Target, an HTH domain protein: MRTVRDESGRRYLLVKRSSDSSLVRDPRTGEERYVENDRLDAADGESPLETSARRISSPVRRILTAVPNERALGLLVEFYDRGPLPARSLVSAYDLCESDLHGLLAEFRAAGLIEERTVAGERGYGLTGTAQDGLASLVGDAEQ

Starting binder, an 87-residue helical minibinder: SEEAAMAEAQYLGEGVMEFVKLALEEIEAEKSPKKKRLLKEKAKFQIRLLIRFLRNKRKAVNDDYQGVKDFYQSVIEELKKIKASLN

Predicted complex (target, then binder):
Amino acid sequence: MRTVRDESGRRYLLVKRSSDSSLVRDPRTGEERYVENDRLDAADGESPLETSARRISSPVRRILTAVPNERALGLLVEFYDRGPLPARSLVSAYDLCESDLHGLLAEFRAAGLIEERTVAGERGYGLTGTAQDGLASLVGDAEQ
Amino acid sequence: SEEAAMAEAQYLGEGVMEFVKLALEEIEAEKSPKKKRLLKEKAKFQIRLLIRFLRNKRKAVNDDYQGVKDFYQSVIEELKKIKASLN
Repeated sequence: MRTVRDESGRRYLLVKRSSDSSLVRDPRTGEERYVENDRLDAADGESPLETSARRISSPVRRILTAVPNERALGLLVEFYDRGPLPARSLVSAYDLCESDLHGLLAEFRAAGLIEERTVAGERGYGLTGTAQDGLASLVGDAEQ
Repeated sequence: SEEAAMAEAQYLGEGVMEFVKLALEEIEAEKSPKKKRLLKEKAKFQIRLLIRFLRNKRKAVNDDYQGVKDFYQSVIEELKKIKASLN
């Protein structure tokens, strides 16, 4: 599904294209309506997921796109709760095979979520400011 | 102002709903049953994070702006329905 813009620059999801008009969906309400094709422009350039993610804060967006599952999120949350951790302790403490752990850490570094730190004289990792801000937005109190 | 808070909520809600709908399209387009199941699990995880994000945004809204809080809650409820449909 592609994103389209109206004359004011407001974005909609393109549900169905017809010869004279197109069915678009308002992402806020889920309401669908037909709009004449000459009143719509194609959203360009970036993937639909990247376009949608721009409306979400940058720190949260990086976590949504880079973290594959709960297990990976749990590792980031450990850094959030405990601060920087030595690389040695991650292998022994989190029941991950060494190659899976190194791959995950590389992905987090590439996404700007962690950076290298010295922890008690050893090589380790800690959250970047971006990851700290994003996790603060996500790990808040679970309310009713 | 309440008008500014509602504009922000609408902007975020648009992004959240668009993100989720595109994730659902990726699931629908996937032909491999194994990969489709993995995409469903990823989408459920992403929706859980988005619900948490929206709850925190709603909590931060001025208590006098009930319409804005209700708007955030309406998006949260829609996300819950979508997540349930992926089981």

Binder helix 1 lies along target residues 48 to 56, including Leu49, Ser52, Arg55 and Ile56. Binder helix 2 covers a hydrophobic patch formed by the target's Val60, Leu64 and Leu73, and reaches its Val67 to Glu70 stretch on one side and Ser137 and Leu138 on the other. All structures and binding outcomes here are computed predictions, not measurements. Each step is compared with the template, the best design up to that point.

Step 1, Glu14Asp, leaves predicted affinity about level. Binder Glu14 lies against target Arg55 and forms a salt bridge with it. In a shifted pose, the aspartate keeps that bridge, adds one to target Arg11 and hydrogen bonds to target Thr3. It also comes near target Asp44, where repulsion may cancel the gains. The template is unchanged.

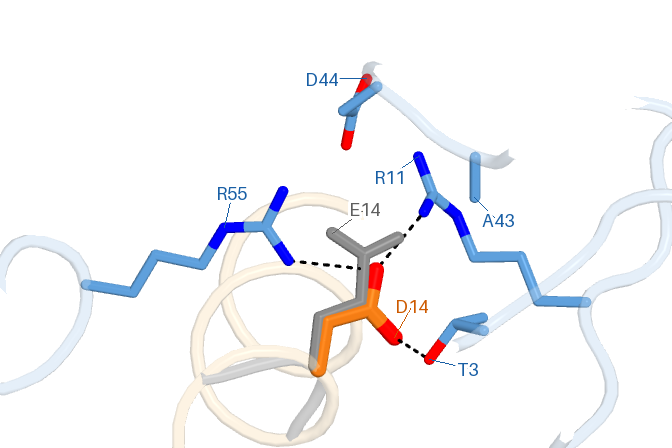
Glu14Asp, with the old side chain in gray, the new one in orange, and target residues including Thr3, Arg11, Asp44 and Arg55 in blue. Here and below, any dashes link polar atoms that lie close in one sampled model; the text follows the consensus of the predictions, so the two can differ.

Step 2 pairs Val16Phe with Arg52Ala and is disfavored by the calculation. In the template, binder Val16 rests on target Ile56 and binder Arg52 on target Leu138. The variant cannot be placed reliably, so its contacts are unknown. The ring may crowd its neighbor, or alanine may leave a gap, but the effects cannot be separated. Both edits are dropped.

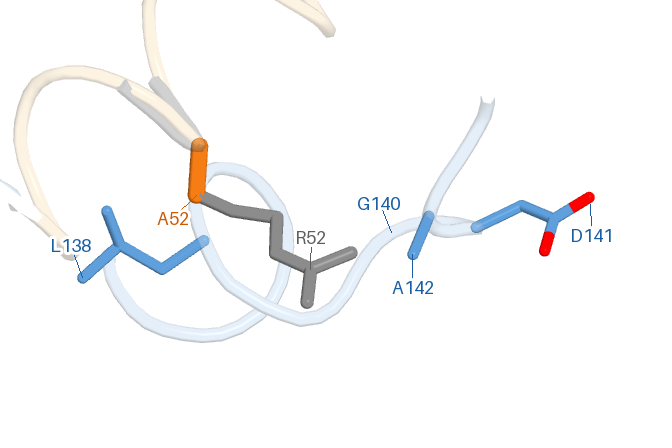
Arg52Ala overlaid on the template's pose, near target Leu138, Gly140, Asp141 and Ala142.

In step 3, Glu18Gln and Arg58Asn are predicted to be harmless. On binder helix 1, Gln18 settles against target Ser52, which the glutamate only grazes. On helix 2, Asn58 gives up the arginine's faint contact with target Gln144. These seem to be minor changes at the rim, and neither is kept.

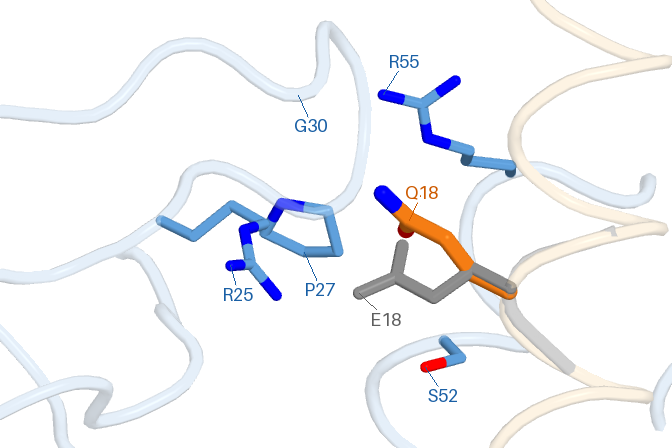
Glu18Gln with target Arg25, Pro27, Ser52 and Arg55.

Step 4, Leu12Tyr with Lys59Gly, makes little difference to the calculation. The pose moves, and binder Tyr12 leans on target Arg55, where leucine only brushes that residue and Ile56. Glycine at binder position 59 removes a marginal contact with target Asp141. Glycine usually destabilizes helices, which could offset the extra packing. The template stays.

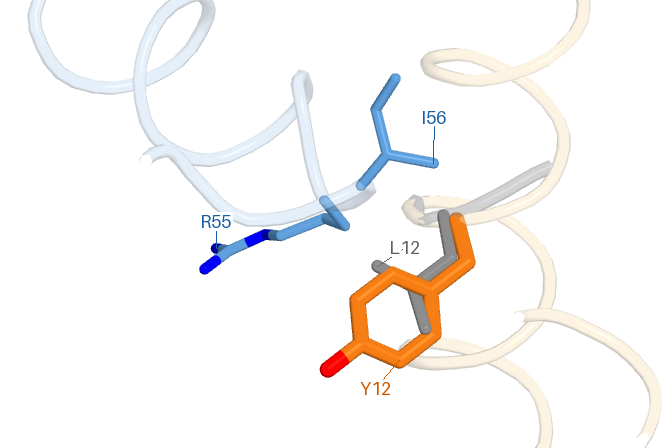
Leu12Tyr beside target Arg55 and Ile56.

Step 5 combines Glu14Lys and Met17Val, and predicted affinity holds steady. Reversing the charge removes the salt bridge to target Arg55, while binder position 17 has no lasting contact in either form. As the binder repositions, its Phe19 trades target Leu49 for Thr65, its Leu22 leaves target Pro48, and its Asn56 bonds to the backbone of target Leu138. The bridge appears replaceable, though neither edit is adopted.

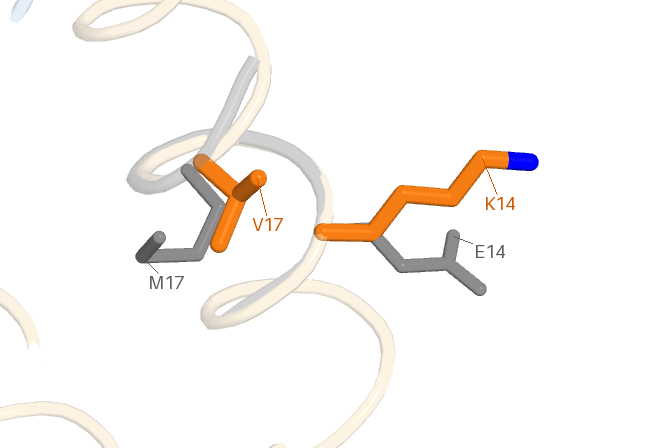
Glu14Lys and Met17Val, with no target residue near enough to be drawn.

Gln10Lys, in step 6, is predicted to be neutral. Neither side chain at this helix 1 position makes a stable contact with the target, which probably explains why the added charge matters so little. The template retains glutamine.

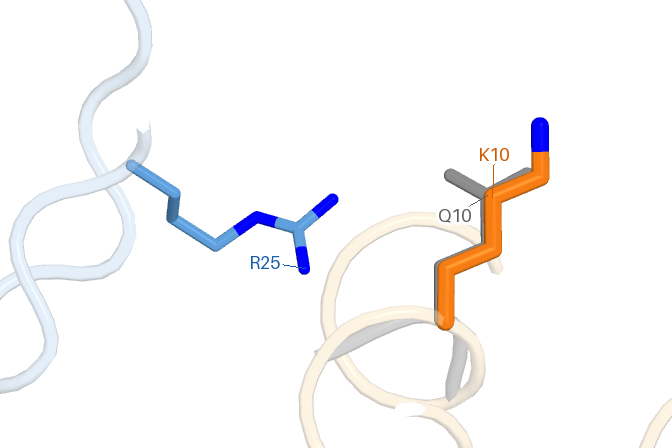
Gln10Lys with target Arg25.

With Arg52Tyr and Asn56Ile in step 7, predicted affinity falls. The template's Arg52 lies on target Leu138, and its Asn56 touches target Ser137 and hydrogen bonds to that residue's backbone. An isoleucine side chain cannot make such a bond, and tyrosine may fit poorly, but with no dependable pose for the variant these remain guesses. The pair is set aside.

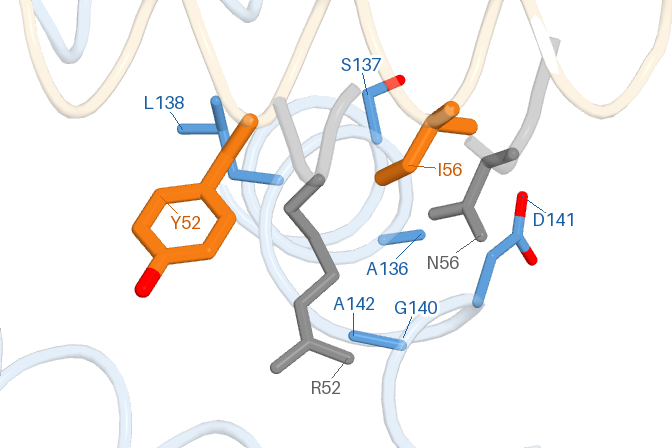
Arg52Tyr and Asn56Ile near target Ser137, Leu138, Gly140 and Ala142.

Step 8, Phe45Val, is favored by the calculation. On binder helix 2, the phenylalanine spreads across target Val67, Pro68, Asn69, Glu70 and Leu73, whereas valine touches only Asn69 and Glu70. The binder resettles: its Lys42 now hydrogen bonds to the backbone of target Thr65 and rests on Pro68, and its Leu49 reaches target Leu73. Binder Phe19 and Leu22 lose target Leu49 and Pro48, respectively. The smaller side chain seems to let its neighbors seat better, at the price of its own contacts. Phe45Val enters the template.

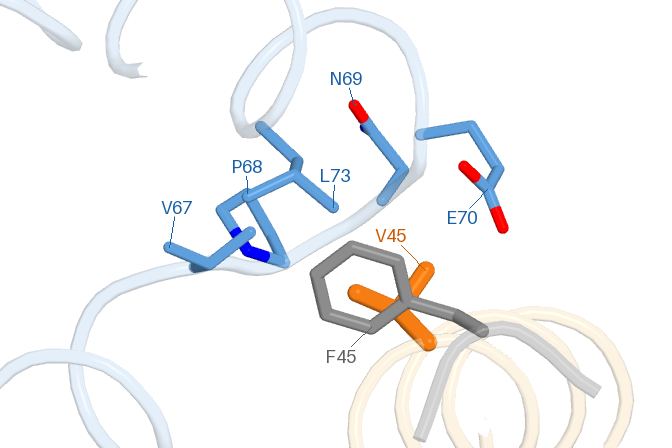
Phe45Val among target Val67, Pro68, Asn69, Glu70 and Leu73.

Step 9 brings Tyr11Asp and Arg52Ile, with no real change in predicted affinity. Binder Tyr11 lies against target Arg55, while Asp11, in an altered pose, only skims target Ala53, Arg54 and Arg55. Binder Arg52, which in this template hydrogen bonds to the backbone of target Leu138, gives way to an isoleucine that makes nonpolar contact with the same residue. The effects may be small or may cancel, and neither edit is carried forward.

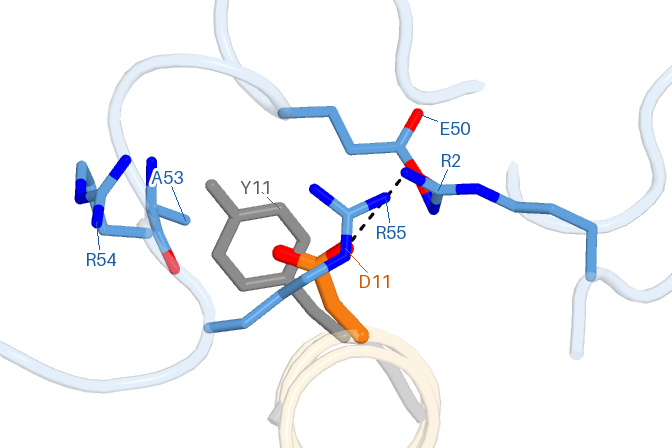
Tyr11Asp near target Ala53, Arg54 and Arg55.

In step 10, Tyr11Asp with Gln46Arg is predicted to be very harmful. Binder Gln46 sits against target Leu64 and hydrogen bonds to its backbone, and binder Tyr11 covers target Arg55. No trustworthy pose emerges for the variant. Since Tyr11Asp is tolerated in step 9, albeit with another partner, suspicion falls on Arg46, whose long, charged side chain may not fit where glutamine does. The template stands.

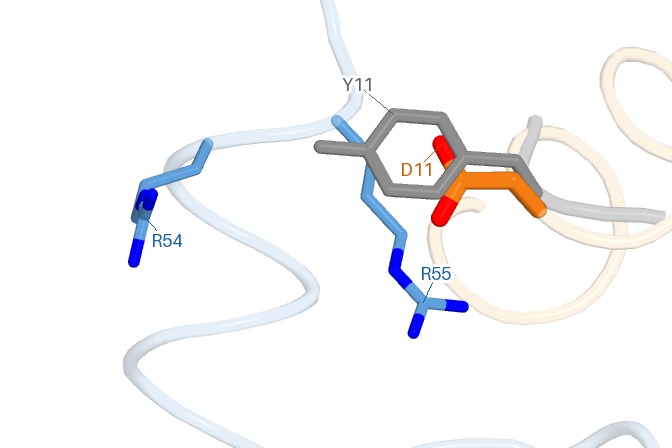
Tyr11Asp overlaid on the template's pose, with target Arg54 and Arg55.

Step 11 is Lys42Ile, and predicted affinity falls steeply. The binder's lysine donates a hydrogen bond to the backbone of target Thr65 and lays its chain along target Pro68. Isoleucine is shorter, branched and has no side-chain donor. Losing that bond is a plausible cause, although the variant's placement is too uncertain to confirm it. Lys42 stays.

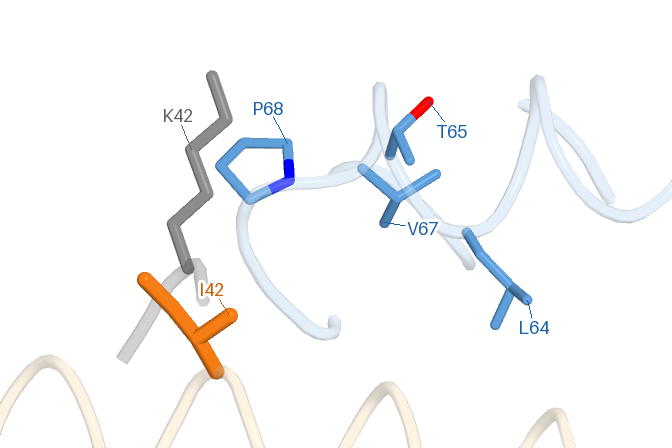
Lys42Ile with target Leu64, Thr65, Val67 and Pro68.

Lys59Tyr and Val75Ser, in step 12, are neither favored nor disfavored by the calculation. Binder Tyr59 rests on target Ala142 as the lysine does, and Ser75 on helix 3 loses a glancing contact with target Leu13. A change of pose brings binder Phe19 to target Ala53, binder Leu22 to target Pro48, and binder Arg52 into a hydrogen bond with the backbone of target Gly140. The contacts do not explain why these additions bring no benefit. Neither edit is kept.

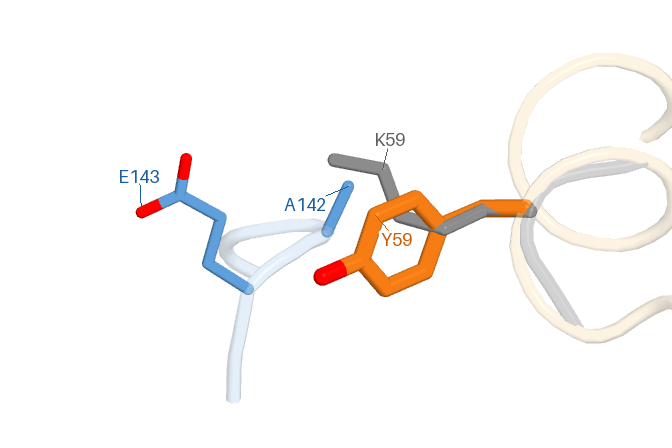
Lys59Tyr beside target Ala142 and Glu143.

Step 13, Phe19Ala with Lys42Arg, is strongly disfavored by the calculation. Binder Phe19 covers target Ile56 and Leu64, which alanine does not reach. In the shifted complex, binder Arg42 lacks the bond to target Thr65 and only brushes Val67 and Pro68, suggesting that positive charge alone cannot reproduce the lysine's fit. Either loss could account for the result, and both edits are discarded.

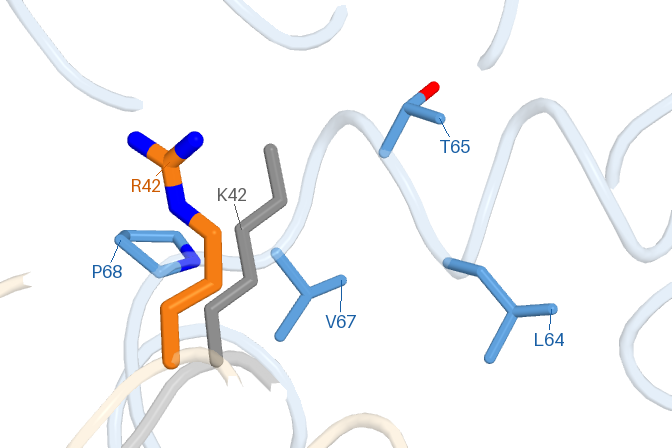
Lys42Arg with target Leu64, Thr65, Val67 and Pro68.

Step 14 is Arg52Asn, and predicted affinity rises sharply. Both side chains hydrogen bond to the backbone of target Leu138. Elsewhere, binder Lys42 gains contact with target Val67 and binder Asn56 bonds to the backbone of target Gly140, while binder Phe53 leaves target Val60. A short amide may hold the same bond with less flexibility to give up and allow a closer fit, though the contacts only partly explain so large a gain. Arg52Asn joins the template.

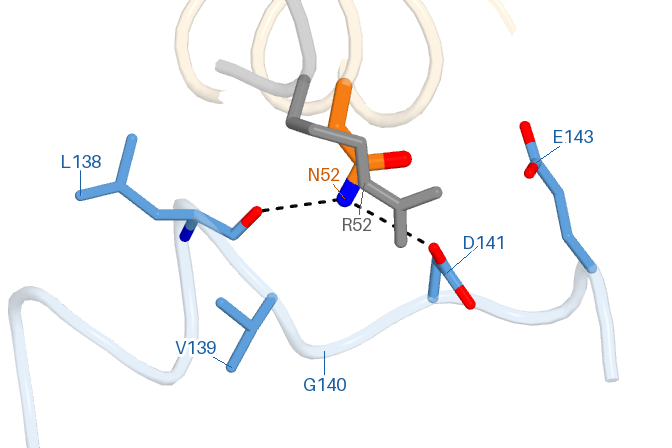
Arg52Asn near target Leu138, Val139, Gly140 and Asp141.

In step 15, Glu78Trp is predicted to be harmless. This position on binder helix 3 does not engage the target with either side chain, so the large ring presumably has nothing to bury itself against. The edit is not retained.

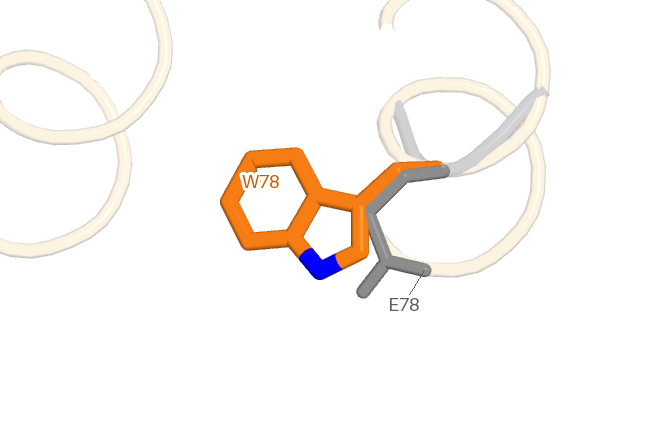
Glu78Trp, with no target residue near enough to be drawn.

Step 16 pairs Glu18Ala with Lys21Gln and is predicted to be helpful. Binder Glu18 touches target Ser52, whereas Ala18 nestles among target Leu49, Ser52 and Ala53. Binder Gln21 meets target Leu49, where lysine has no lasting contact, and binder Leu22 gains target Leu49 and Glu50. Smaller, uncharged side chains may let helix 1 lie closer to this largely nonpolar surface. Neither edit is tested alone, so they share the credit, and both enter the template.

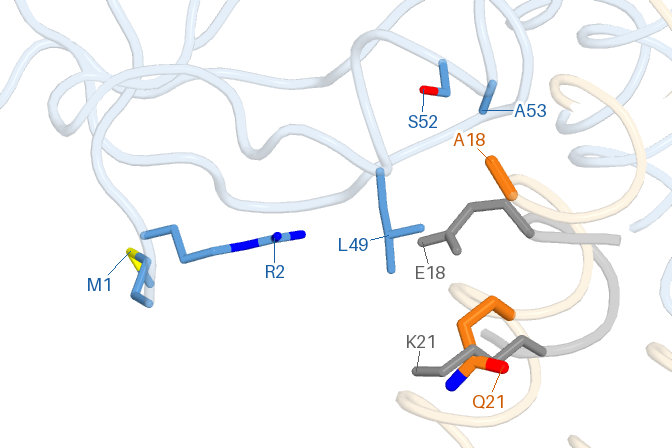
Glu18Ala and Lys21Gln with target Leu49, Ser52 and Ala53.

With Val45Ala in step 17, predicted affinity falls. Alanine still touches target Asn69 and Glu70, but contacts change along helix 2. Binder Glu41 leaves target Asn69, binder Asn52 loses its bond to target Leu138, and binder Asn56 leaves target Ala142. In exchange, binder Lys42 makes a backbone-to-backbone bond with target Pro68, binder Phe53 meets target Leu138, and binder Asn56 bonds to the backbone of target Val139. Together with step 8, this suggests that position 45 acts as a spacer, with phenylalanine too large and alanine too small. Valine remains.

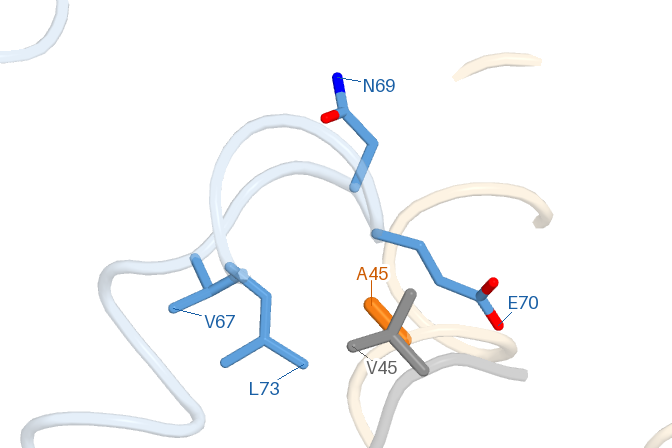
Val45Ala among target Val67, Asn69, Glu70 and Leu73.

The best design overall is the template from step 16, carrying Glu18Ala, Lys21Gln, Phe45Val and Arg52Asn. The calculation favors it strongly over the start and models its interface with confidence.

Final binder: SEEAAMAEAQYLGEGVMAFVQLALEEIEAEKSPKKKRLLKEKAKVQIRLLINFLRNKRKAVNDDYQGVKDFYQSVIEELKKIKASLN

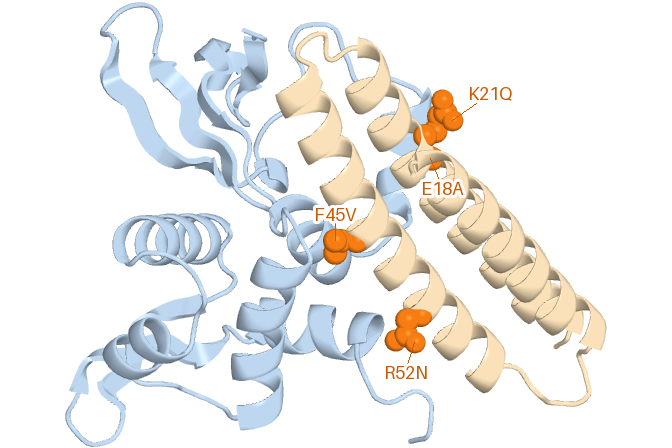
The final complex, with the target in pale blue, the binder in pale orange and the side chains that differ from the start as orange spheres.

Against this target, the predictions favor a hydrophobic center flanked by hydrogen bonds to the target's backbone. Binder Phe19, Leu49 and Leu50 gather around target Leu64, and binder Val16 and Phe19 cover target Ile56. The hydrogen bonds come from binder Lys42, Gln46 and Asn52, which reach target Thr65, Leu64 and Leu138, respectively. Single edits support lysine at binder position 42, a medium-sized valine at 45 and a short amide at 52, while the case for Phe19 and Gln46 rests on paired edits. On helix 1, alanine at 18 together with neutral glutamine at 21 is favored against target Leu49 to Ala53. Binder Arg48 keeps a salt bridge to target Glu70, but its contribution is untested.

The predictions disfavor isoleucine at binder position 42 and either phenylalanine or alanine at 45. With less certainty about the individual cause, they also warn against arginine at 42 or 46, alanine at 19, phenylalanine at 16, alanine or tyrosine at 52, and isoleucine at 56. The edits tried at binder positions 10, 12, 14, 17, 58 and 59, and on helix 3, do little to predicted affinity.